Substitutions in a nanobody against a Hyphomicrobiales response regulator

Target, the response regulator: MRTIDMSALSVLVADPNPYMVKIIRAMLRGYGITTIHEATDGAVALEAFKIHNVDIAIVDYALTTLNGIELTELLRGDEGSAHRYVPIIMLSAYTEKKRVVTARDAGITEFLRKPLCARDLYMRLLEVIENPRPFVQSAKYFGPDRRRQPDSNYADIERRAENTDDGFDSIHA

Starting nanobody, numbered sequentially along the chain: QVQLQESGGGLVQPGGSLRLSCAASGTIFSRSQMGWYRQAPGKERELVASIFSNPILIYAESVEGRFTISRDNVKNTLYLQMNSLKPEDTAMYYCRDALRNSWGQGTQVTVSS

This is the structural model for those sequences.
């Protein structure tokens, strides 16, 4: 396993279940992370971004007040703010394709199924840190490149940044 | 649009040192995920060192303890200090802004006796 010093990382954990928040905090502390911000609803989570420097957010899909999707959309839509680029790991006990696609289209960075183990969370954090996805902008989307690429070294900048070549509608649309 | 320009490559003997620089424009450096990658002939491009968020630093195992990544947010410049250079460090070295997927043109580092 590759060794990374995560001790200076600032992480937000947002989950409506306070026992889940405690479990995730314990995992993060086991990785050496000591700056951990906790939220049990989406409004508290959103406020944390205003108050703190958050390097990575771990967000439950089914947050209250603002769900994980709504929270993500607000962050990605906040033009001019640095937290617009924050990596978001979304957690859900439900991983049906419709739910995963909805989360991806909201602009999440990674999707992770519950129940969690410490190793799977660690490996997802490594992926986010070591293999960042470039952000892309279109009329309806701002967020990480939605294609799943396990190797970050070979991104084609021109094709990824300009992922459409539909130059013309069907002539007189 | 991010513009990246590397400098500081060259020919050195084993055990020598070089300092690479990458000048960046069009990015907010303090929140960018900046890094150095290298590509040796016939090999795939690989991560050497990166800054995920200030101050999280990431090094490839092959360079840990010998290379130091740093950045100057006032000058918008990323650095790679390379010490104790070995022949296997010979490669084209590239600067990257990972979030915007922008690459520099590269600077050649050659370590030979």
């Amino acid at each position: 396993m590759r060794t990374i010093d995560m001790s200076a990382l600032s992480v937000l954990v947002a989950d409506p279940n306070p026992y889940m928040v405690k479990i995730i905090r314990a995992m993060l502390r086991g990785y050496g992370i000591t700056t951990i911000h906790e939220a049990t609803d989406g409004a508290v989570a959103l406020e944390a971004f205003k108050i703190h420097n958050v390097d990575i957010a771990i967000v439950d899909y089914a947050l209250t007040t603002l769900n994980g999707i709504e929270l993500t959309e607000l962050l990605r839509g906040d033009e001019g703010s640095a937290h617009r680029y924050v990596p978001i790991i979304m957690l859900s006990a439900y991983t049906e394709k419709k739910r995963v696609v909805t989360a991806r289209d909201a602009g999440i960075t990674e999707f992770l199924r519950k129940p969690l183990c410490a190793r799977d969370l660690y490996m997802r954090l490594l992926e986010v840190i070591e293999n960042p996805r470039p952000f892309v902008q279109s009329a309806k989307y701002f967020g990480p490149d939605r294609r799943r690429q396990p190797d970050s070294n070979y991104a084609d900048i021109e094709r990824r940044a300009e992922n459409t070549d539909d130059g013309f509608d069907s002539i007189h649309a | 649009q991010v513009q990246l320009q590397e400098s500081g490559g060259g020919l050195v003997q084993p055990g020598g040192s070089l300092r690479l620089s990458c000048a960046a424009s069009g990015t907010i450096f303090s929140r960018s995920q900046m890094g150095w990658y290298r590509q040796a002939p016939g090999k795939e491009r690989e991560l050497v060192a990166s800054i995920f968020s200030n101050p999280i630093l990431i090094y490839a195992e092959s360079v840990e303890g010998r290379f130091t990544i740093s950045r100057d947010n006032v000058k918008n410049t990323l650095y790679l200090q390379m010490n104790s250079l070995k022949p296997e460090d010979t490669a084209m070295y590239y600067c990257r802004d990972a979030l915007r997927n922008s690459w520099g043109q590269g600077t050649q580092v050659t370590v030979s006796s």

All structures and verdicts here come from computed predictions, not from measurements of binding.

Variant 1. Each variant is built on and compared with the reference, the best design so far. The substitution p.Phe52His replaces a CDR2 ring nestled among target Leu9, Ile56, Pro87, Val128 and Ile129. Is it predicted to impair binding? Result: Yes, and the starting nanobody remains the reference. No reliable pose emerges. Histidine's smaller, more polar ring probably suits this hydrophobic patch poorly.

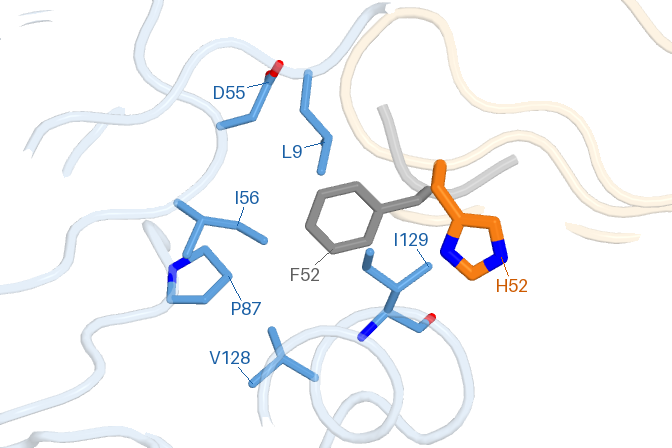
The site of p.Phe52His near target Leu9, Ile56 and Val128, with the old side chain gray, the new one orange and target residues blue. These views use one predicted model apiece and draw its polar contacts as dashes; the description keeps to bonds found in a majority of the models.

Variant 2. In the model, does p.Phe52Ile, replacing the same ring on the same patch, tighten or loosen the complex? Result: It loosens the complex and is dropped. The pose is again uncertain. Isoleucine is nonpolar, so hydrophobicity alone seems insufficient without phenylalanine's reach and flat face.

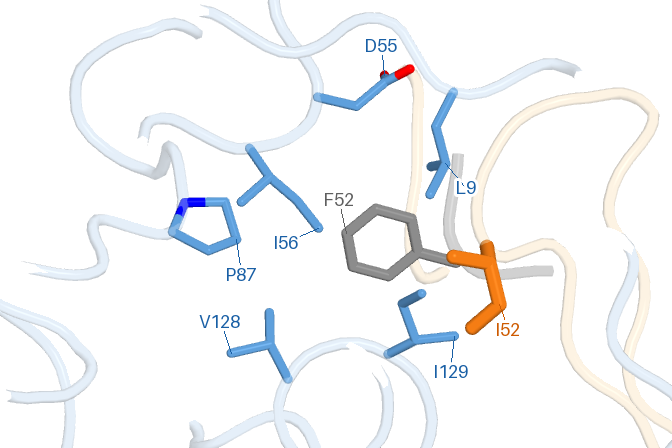
The site of p.Phe52Ile, with target Leu9, Ile56, Pro87 and Ile129.

Variant 3. Binder Gln33 in CDR1 rests against target Pro132. Is p.Gln33Pro expected to strengthen or weaken the complex? Result: It strengthens it, giving a new reference. Proline keeps the contact, while binder Phe52 loses target Pro87. The contacts do not explain the gain; a stiffer backbone might.

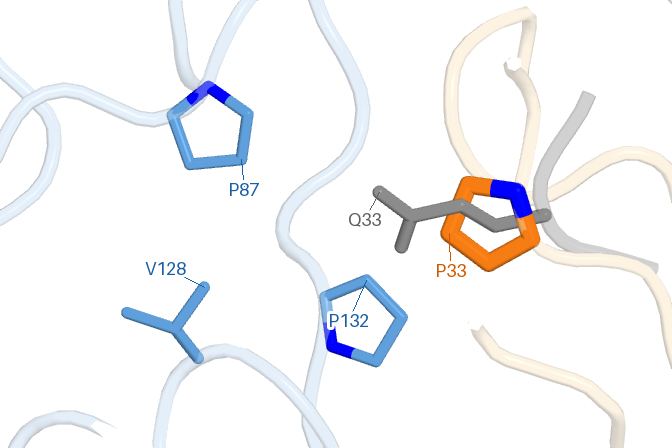
The substitution p.Gln33Pro, with target Pro87, Val128 and Pro132.

Variant 4. Binder Asn101 in CDR3 lies against target Pro134. Does p.Asn101Asp impair predicted binding? Result: No, it improves it and is carried forward. Aspartate, similar in shape but negatively charged, touches the same proline, so the contacts leave the benefit unexplained.

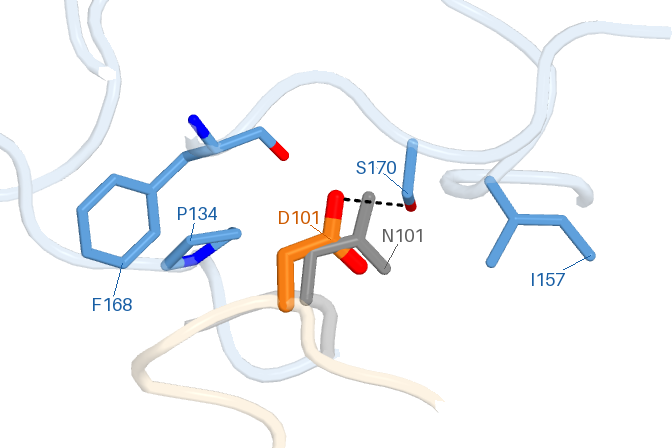
The substitution p.Asn101Asp near target Pro134, with the old binder superimposed on the new pose.

Variant 5. Binder Leu99 in CDR3 touches target Tyr85 and Phe135, and its backbone hydrogen-bonds to that of Phe135. Does p.Leu99Tyr tighten or loosen the modelled complex? Result: It tightens it and joins the reference. Tyrosine keeps these interactions and also reaches target Pro87 and Pro132, while binder Ile28 meets target Ala82. The broad ring probably covers this aromatic, proline-rich surface more fully.

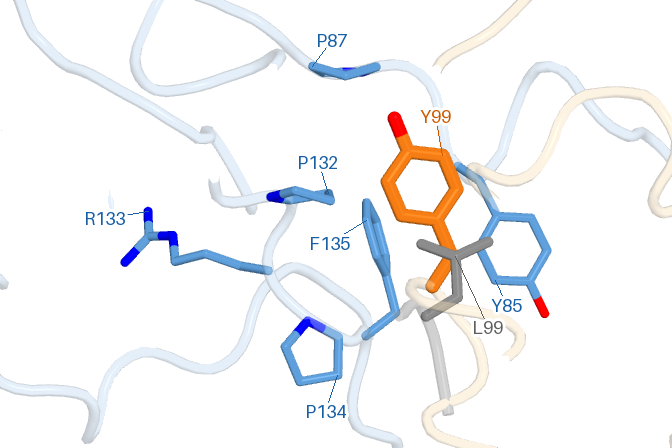
The substitution p.Leu99Tyr, with target Tyr85, Pro87, Pro132 and Phe135.

Variant 6. Binder Ile56 in CDR2 touches target Leu9. Is p.Ile56Leu predicted to strengthen or weaken the complex? Result: It does neither appreciably, and the reference stands. Leucine adds contact with target Ile4 and Ile129, and binder Arg31 hydrogen-bonds to the target Val54 backbone. Similar aliphatic side chains apparently serve about equally here.

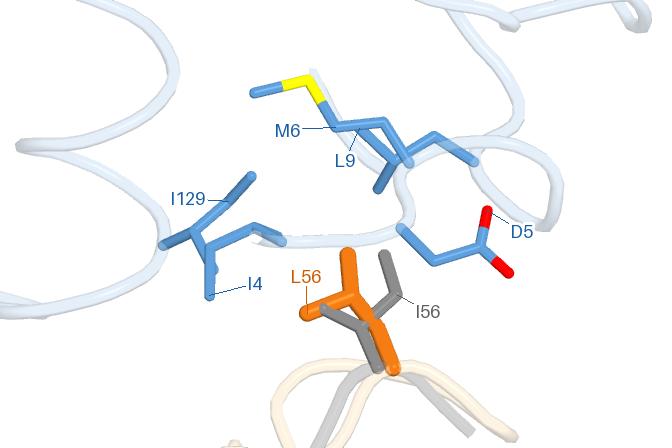
The substitution p.Ile56Leu, with target Ile4, Leu9 and Ile129.

Variant 7. Binder Ile28 in CDR1 touches target Ala82, and binder Ile56 touches target Leu9. Are p.Ile28Tyr and p.Ile56Tyr together expected to impair binding? Result: Yes, and both are discarded. Tyr28 hydrogen-bonds to the target backbone at Gly80 and Ser81, and Tyr56 does so along Asp5 through Leu9. These bonds may not repay the cost of burying bulky, partly polar groups, but neither substitution can be singled out.

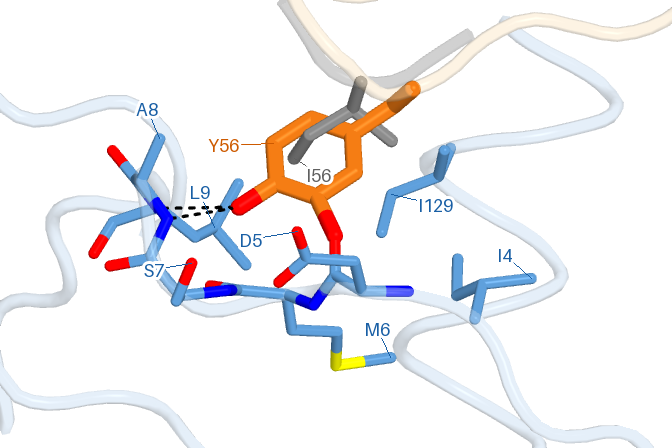
The substitution p.Ile56Tyr, with target Ile4 through Leu9 and Ile129.

Variant 8. Binder Arg31 in CDR1 hydrogen-bonds to target Asn53, while binder Phe52 sits on target Leu9, Ile56, Val128 and Ile129. In the model, do p.Arg31Ile and p.Phe52Trp tighten or loosen the complex? Result: They loosen it and are dropped. Ile31 trades the hydrogen bond for contact with target Ala82 and Tyr85. Trp52 gains target Pro87 but loses Leu9 and Ile56, and binder Tyr99 loses target Pro87 and Pro132. Tryptophan may be too large, though its effect is not isolated.

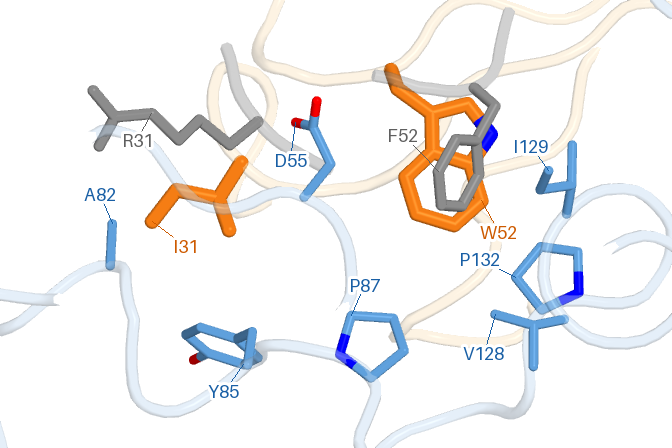
The substitutions p.Arg31Ile and p.Phe52Trp, with target Ala82, Tyr85, Pro87 and Val128.

Variant 9. Binder Arg96 in CDR3 only grazes target Pro134. Does p.Arg96Ile strengthen or weaken the predicted complex? Result: Neither, so arginine stays. Isoleucine makes no lasting contact with the target, suggesting that this position contributes little.

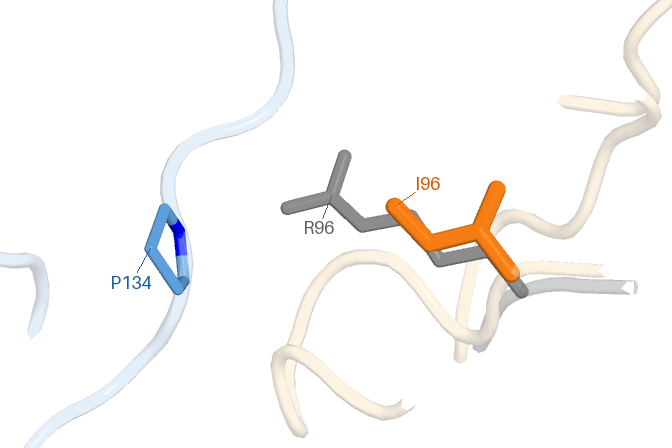
The substitution p.Arg96Ile, with target Pro134.

Variant 10. Binder Phe29 in CDR1 has no stable target contact, Arg31 hydrogen-bonds to target Asn53, and Pro55 in CDR2 touches target Ala8. Do p.Phe29Tyr, p.Arg31Lys and p.Pro55Lys impair modelled binding? Result: No, they improve it, and all enter the reference. Tyr29 settles against target Ala82 and Tyr85, hydrogen-bonding to the Ala82 backbone. Both lysines form salt bridges with target Asp55. Lys31 also hydrogen-bonds to target Asn53 and the Val54 backbone, and Lys55 to the Ala8 backbone. Target Pro87 now meets binder Phe52 instead of Tyr99. Charge pairing and added ring contact may both help, but the credit cannot be divided.

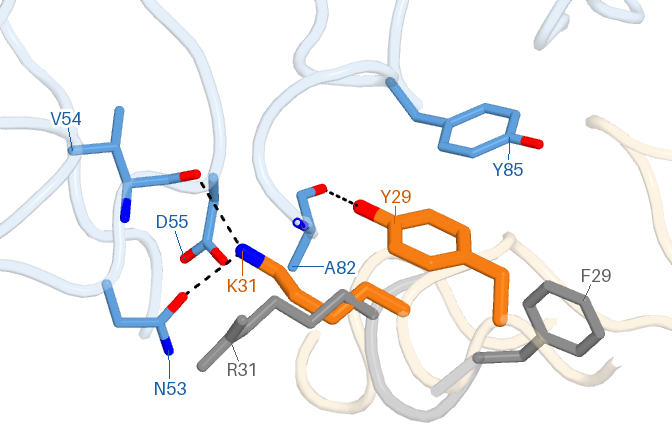
The substitutions p.Phe29Tyr and p.Arg31Lys, with target Asn53, Asp55, Ala82 and Tyr85.

Variant 11. Binder Phe52 again spans target Leu9, Ile56, Pro87, Val128 and Ile129. Is p.Phe52Ser predicted to tighten or loosen the complex? Result: It loosens it greatly and is rejected. Serine makes no sustained contact, the pose shifts, and binder Tyr29 leaves target Ala82 and Tyr85. Such a small, polar side chain probably cannot anchor the nanobody on the hydrophobic patch.

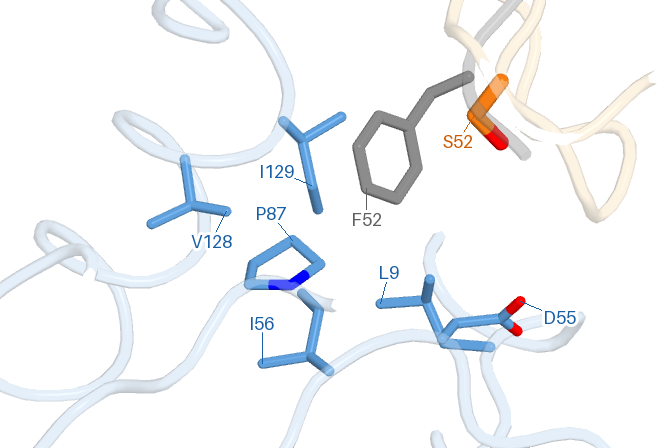
The substitution p.Phe52Ser, with target Leu9, Ile56, Pro87 and Val128.

Variant 12. Binder Pro33 touches target Pro132, Lys55 engages target Ala8 and Asp55, and Tyr99 lies against target Tyr85, Pro132 and Phe135. Do p.Pro33Val, p.Lys55Thr and p.Tyr99Ile strengthen or weaken the computed complex? Result: They weaken it sharply, and none is kept. Val33 retains its contact, but Thr55 touches Ala8 without the hydrogen bond or the Asp55 salt bridge. Ile99 keeps the backbone bond to Phe135, yet it and binder Ala98 both lose Pro132. Lost charge, ring surface and rigidity could each contribute.

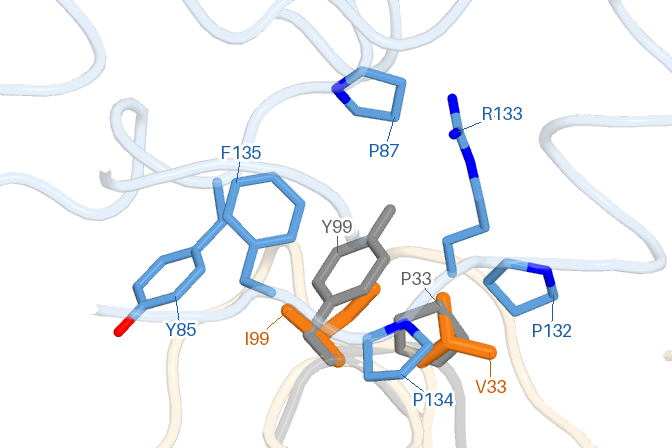
The substitutions p.Pro33Val and p.Tyr99Ile, with target Tyr85, Pro132 and Phe135.

Variant 13. Binder Tyr29 lies against target Ala82 and Tyr85, Phe52 covers the patch around target Leu9, and Tyr99 meets target Tyr85, Pro132 and Phe135. Are p.Tyr29Arg, p.Phe52Met and p.Tyr99Arg expected to impair binding? Result: Yes, severely, so the reference is unchanged. The model finds no dependable pose. Replacing all these rings with flexible chains, charged in arginine's case, probably spoils the fit to largely nonpolar surfaces, though individual effects are unresolved.

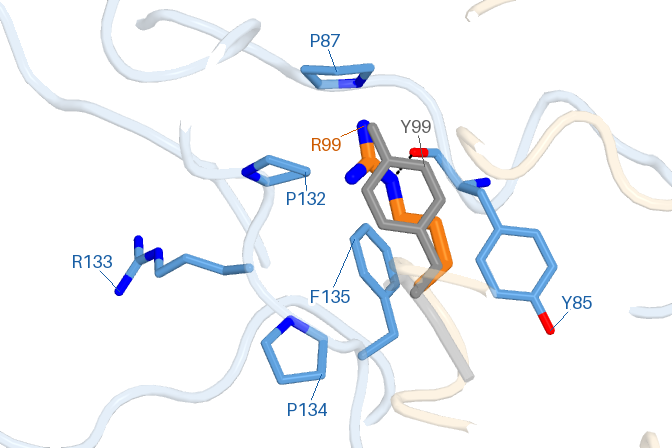
The site of p.Tyr99Arg, with target Tyr85, Pro87, Pro132 and Phe135.

Variant 14. Binder Ser32 in CDR1 has no persistent target contact, and binder Ile56 now touches target Met6 and Leu9. Do p.Ser32Asn and p.Ile56Val tighten or loosen the modelled complex? Result: They tighten it and form the new reference. Asn32 just brushes target Tyr85, while Val56 keeps Leu9 and exchanges Met6 for Ile129. Binder Lys55 gains target Leu9, and Tyr29 loses its hydrogen bond to target Ala82. Valine may let CDR2 sit more snugly, but either substitution could be responsible.

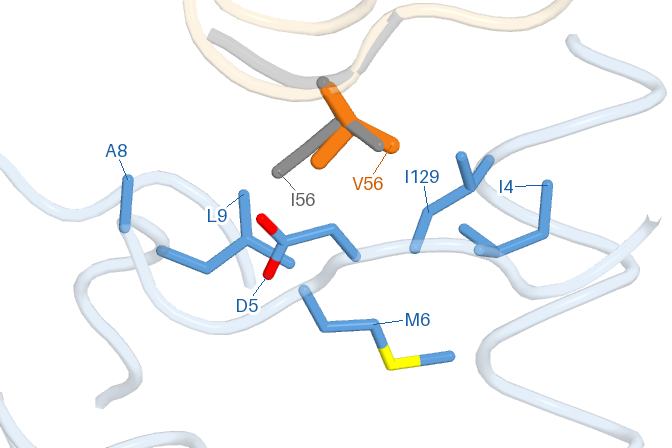
The substitution p.Ile56Val, with target Met6, Leu9 and Ile129.

Variant 15. Binder Phe52 still contacts target Leu9, Ile56, Pro87, Val128 and Ile129. Is p.Phe52Met alone predicted to strengthen or weaken the complex? Result: It weakens it greatly, so phenylalanine stays. Methionine touches target Asp55, Ile56 and Ile129 but misses Leu9, Pro87 and Val128. Binder Lys31 also loses its bonds to target Asn53 and Asp55. A flexible chain apparently cannot fill the patch as the ring does.

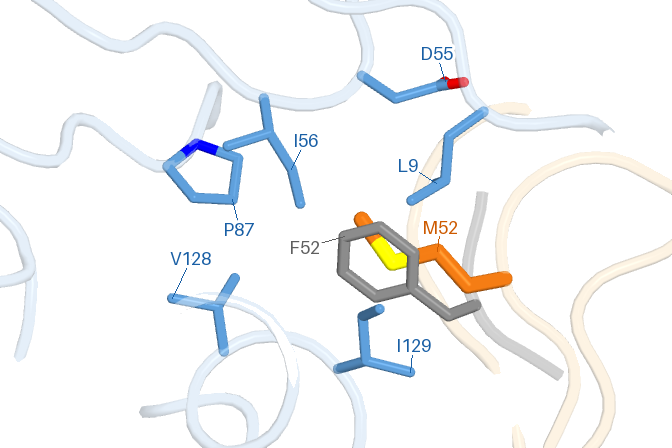
The substitution p.Phe52Met, with target Leu9, Asp55, Ile56 and Ile129.

Variant 16. Binder Lys31 hydrogen-bonds to target Asn53 and the Val54 backbone and forms a salt bridge with target Asp55. Does p.Lys31Val impair predicted binding? Result: No; it is left about the same, and lysine is retained. Valine instead touches target Ala82 and Val86, and binder Glu64 gains a salt bridge with target Arg2. Either these contacts compensate or the lysine's bonds add little.

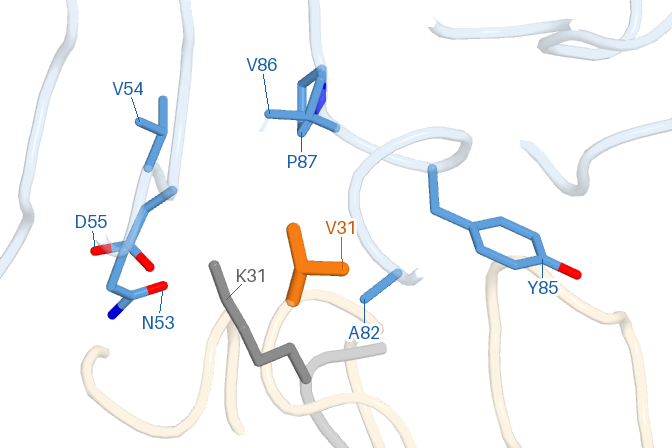
The substitution p.Lys31Val, with target Asn53, Asp55, Ala82 and Val86.

The best design is variant 14, predicted with a confident interface to bind far better than the start. It carries p.Phe29Tyr, p.Arg31Lys, p.Ser32Asn, p.Gln33Pro, p.Pro55Lys, p.Ile56Val, p.Leu99Tyr and p.Asn101Asp.

Final nanobody: QVQLQESGGGLVQPGGSLRLSCAASGTIYSKNPMGWYRQAPGKERELVASIFSNKVLIYAESVEGRFTISRDNVKNTLYLQMNSLKPEDTAMYYCRDAYRDSWGQGTQVTVSS

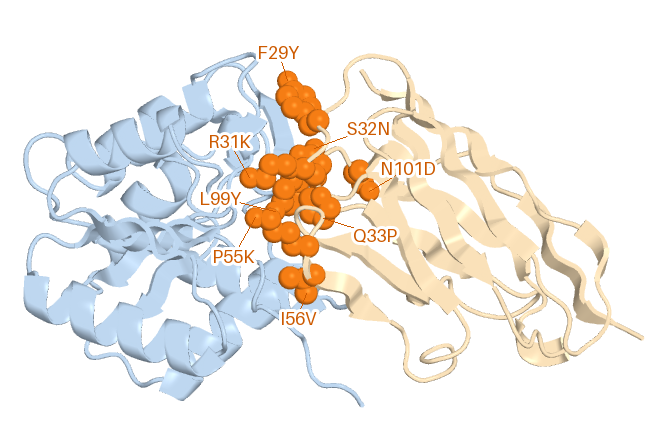
The final complex, with the target pale blue, the binder pale orange and side chains that differ from the start as orange spheres.

Above all, the predictions favor phenylalanine at binder position 52, on the hydrophobic patch of target Leu9, Ile56, Pro87, Val128 and Ile129. They also favor tyrosine at binder 99, against target Tyr85, Pro132 and Phe135, with proline at 33 and aspartate at 101 beside target Pro132 and Pro134.

With less certainty, since these arrived in combinations, they favor binder Tyr29 against target Ala82 and Tyr85, Lys55 paired with target Asp55, and Asn32 together with a compact aliphatic residue at 56, near target Leu9. Binder position 31 accepts lysine or valine, and 96 appears to matter little.

The models argue against histidine, isoleucine, serine or methionine at binder 52. Tryptophan there, tyrosines at 28 and 56, and loss of the rings at 29 or 99 are also suspect, though tested only alongside other changes. Extra hydrogen bonds alone do not ensure better predicted binding to this target.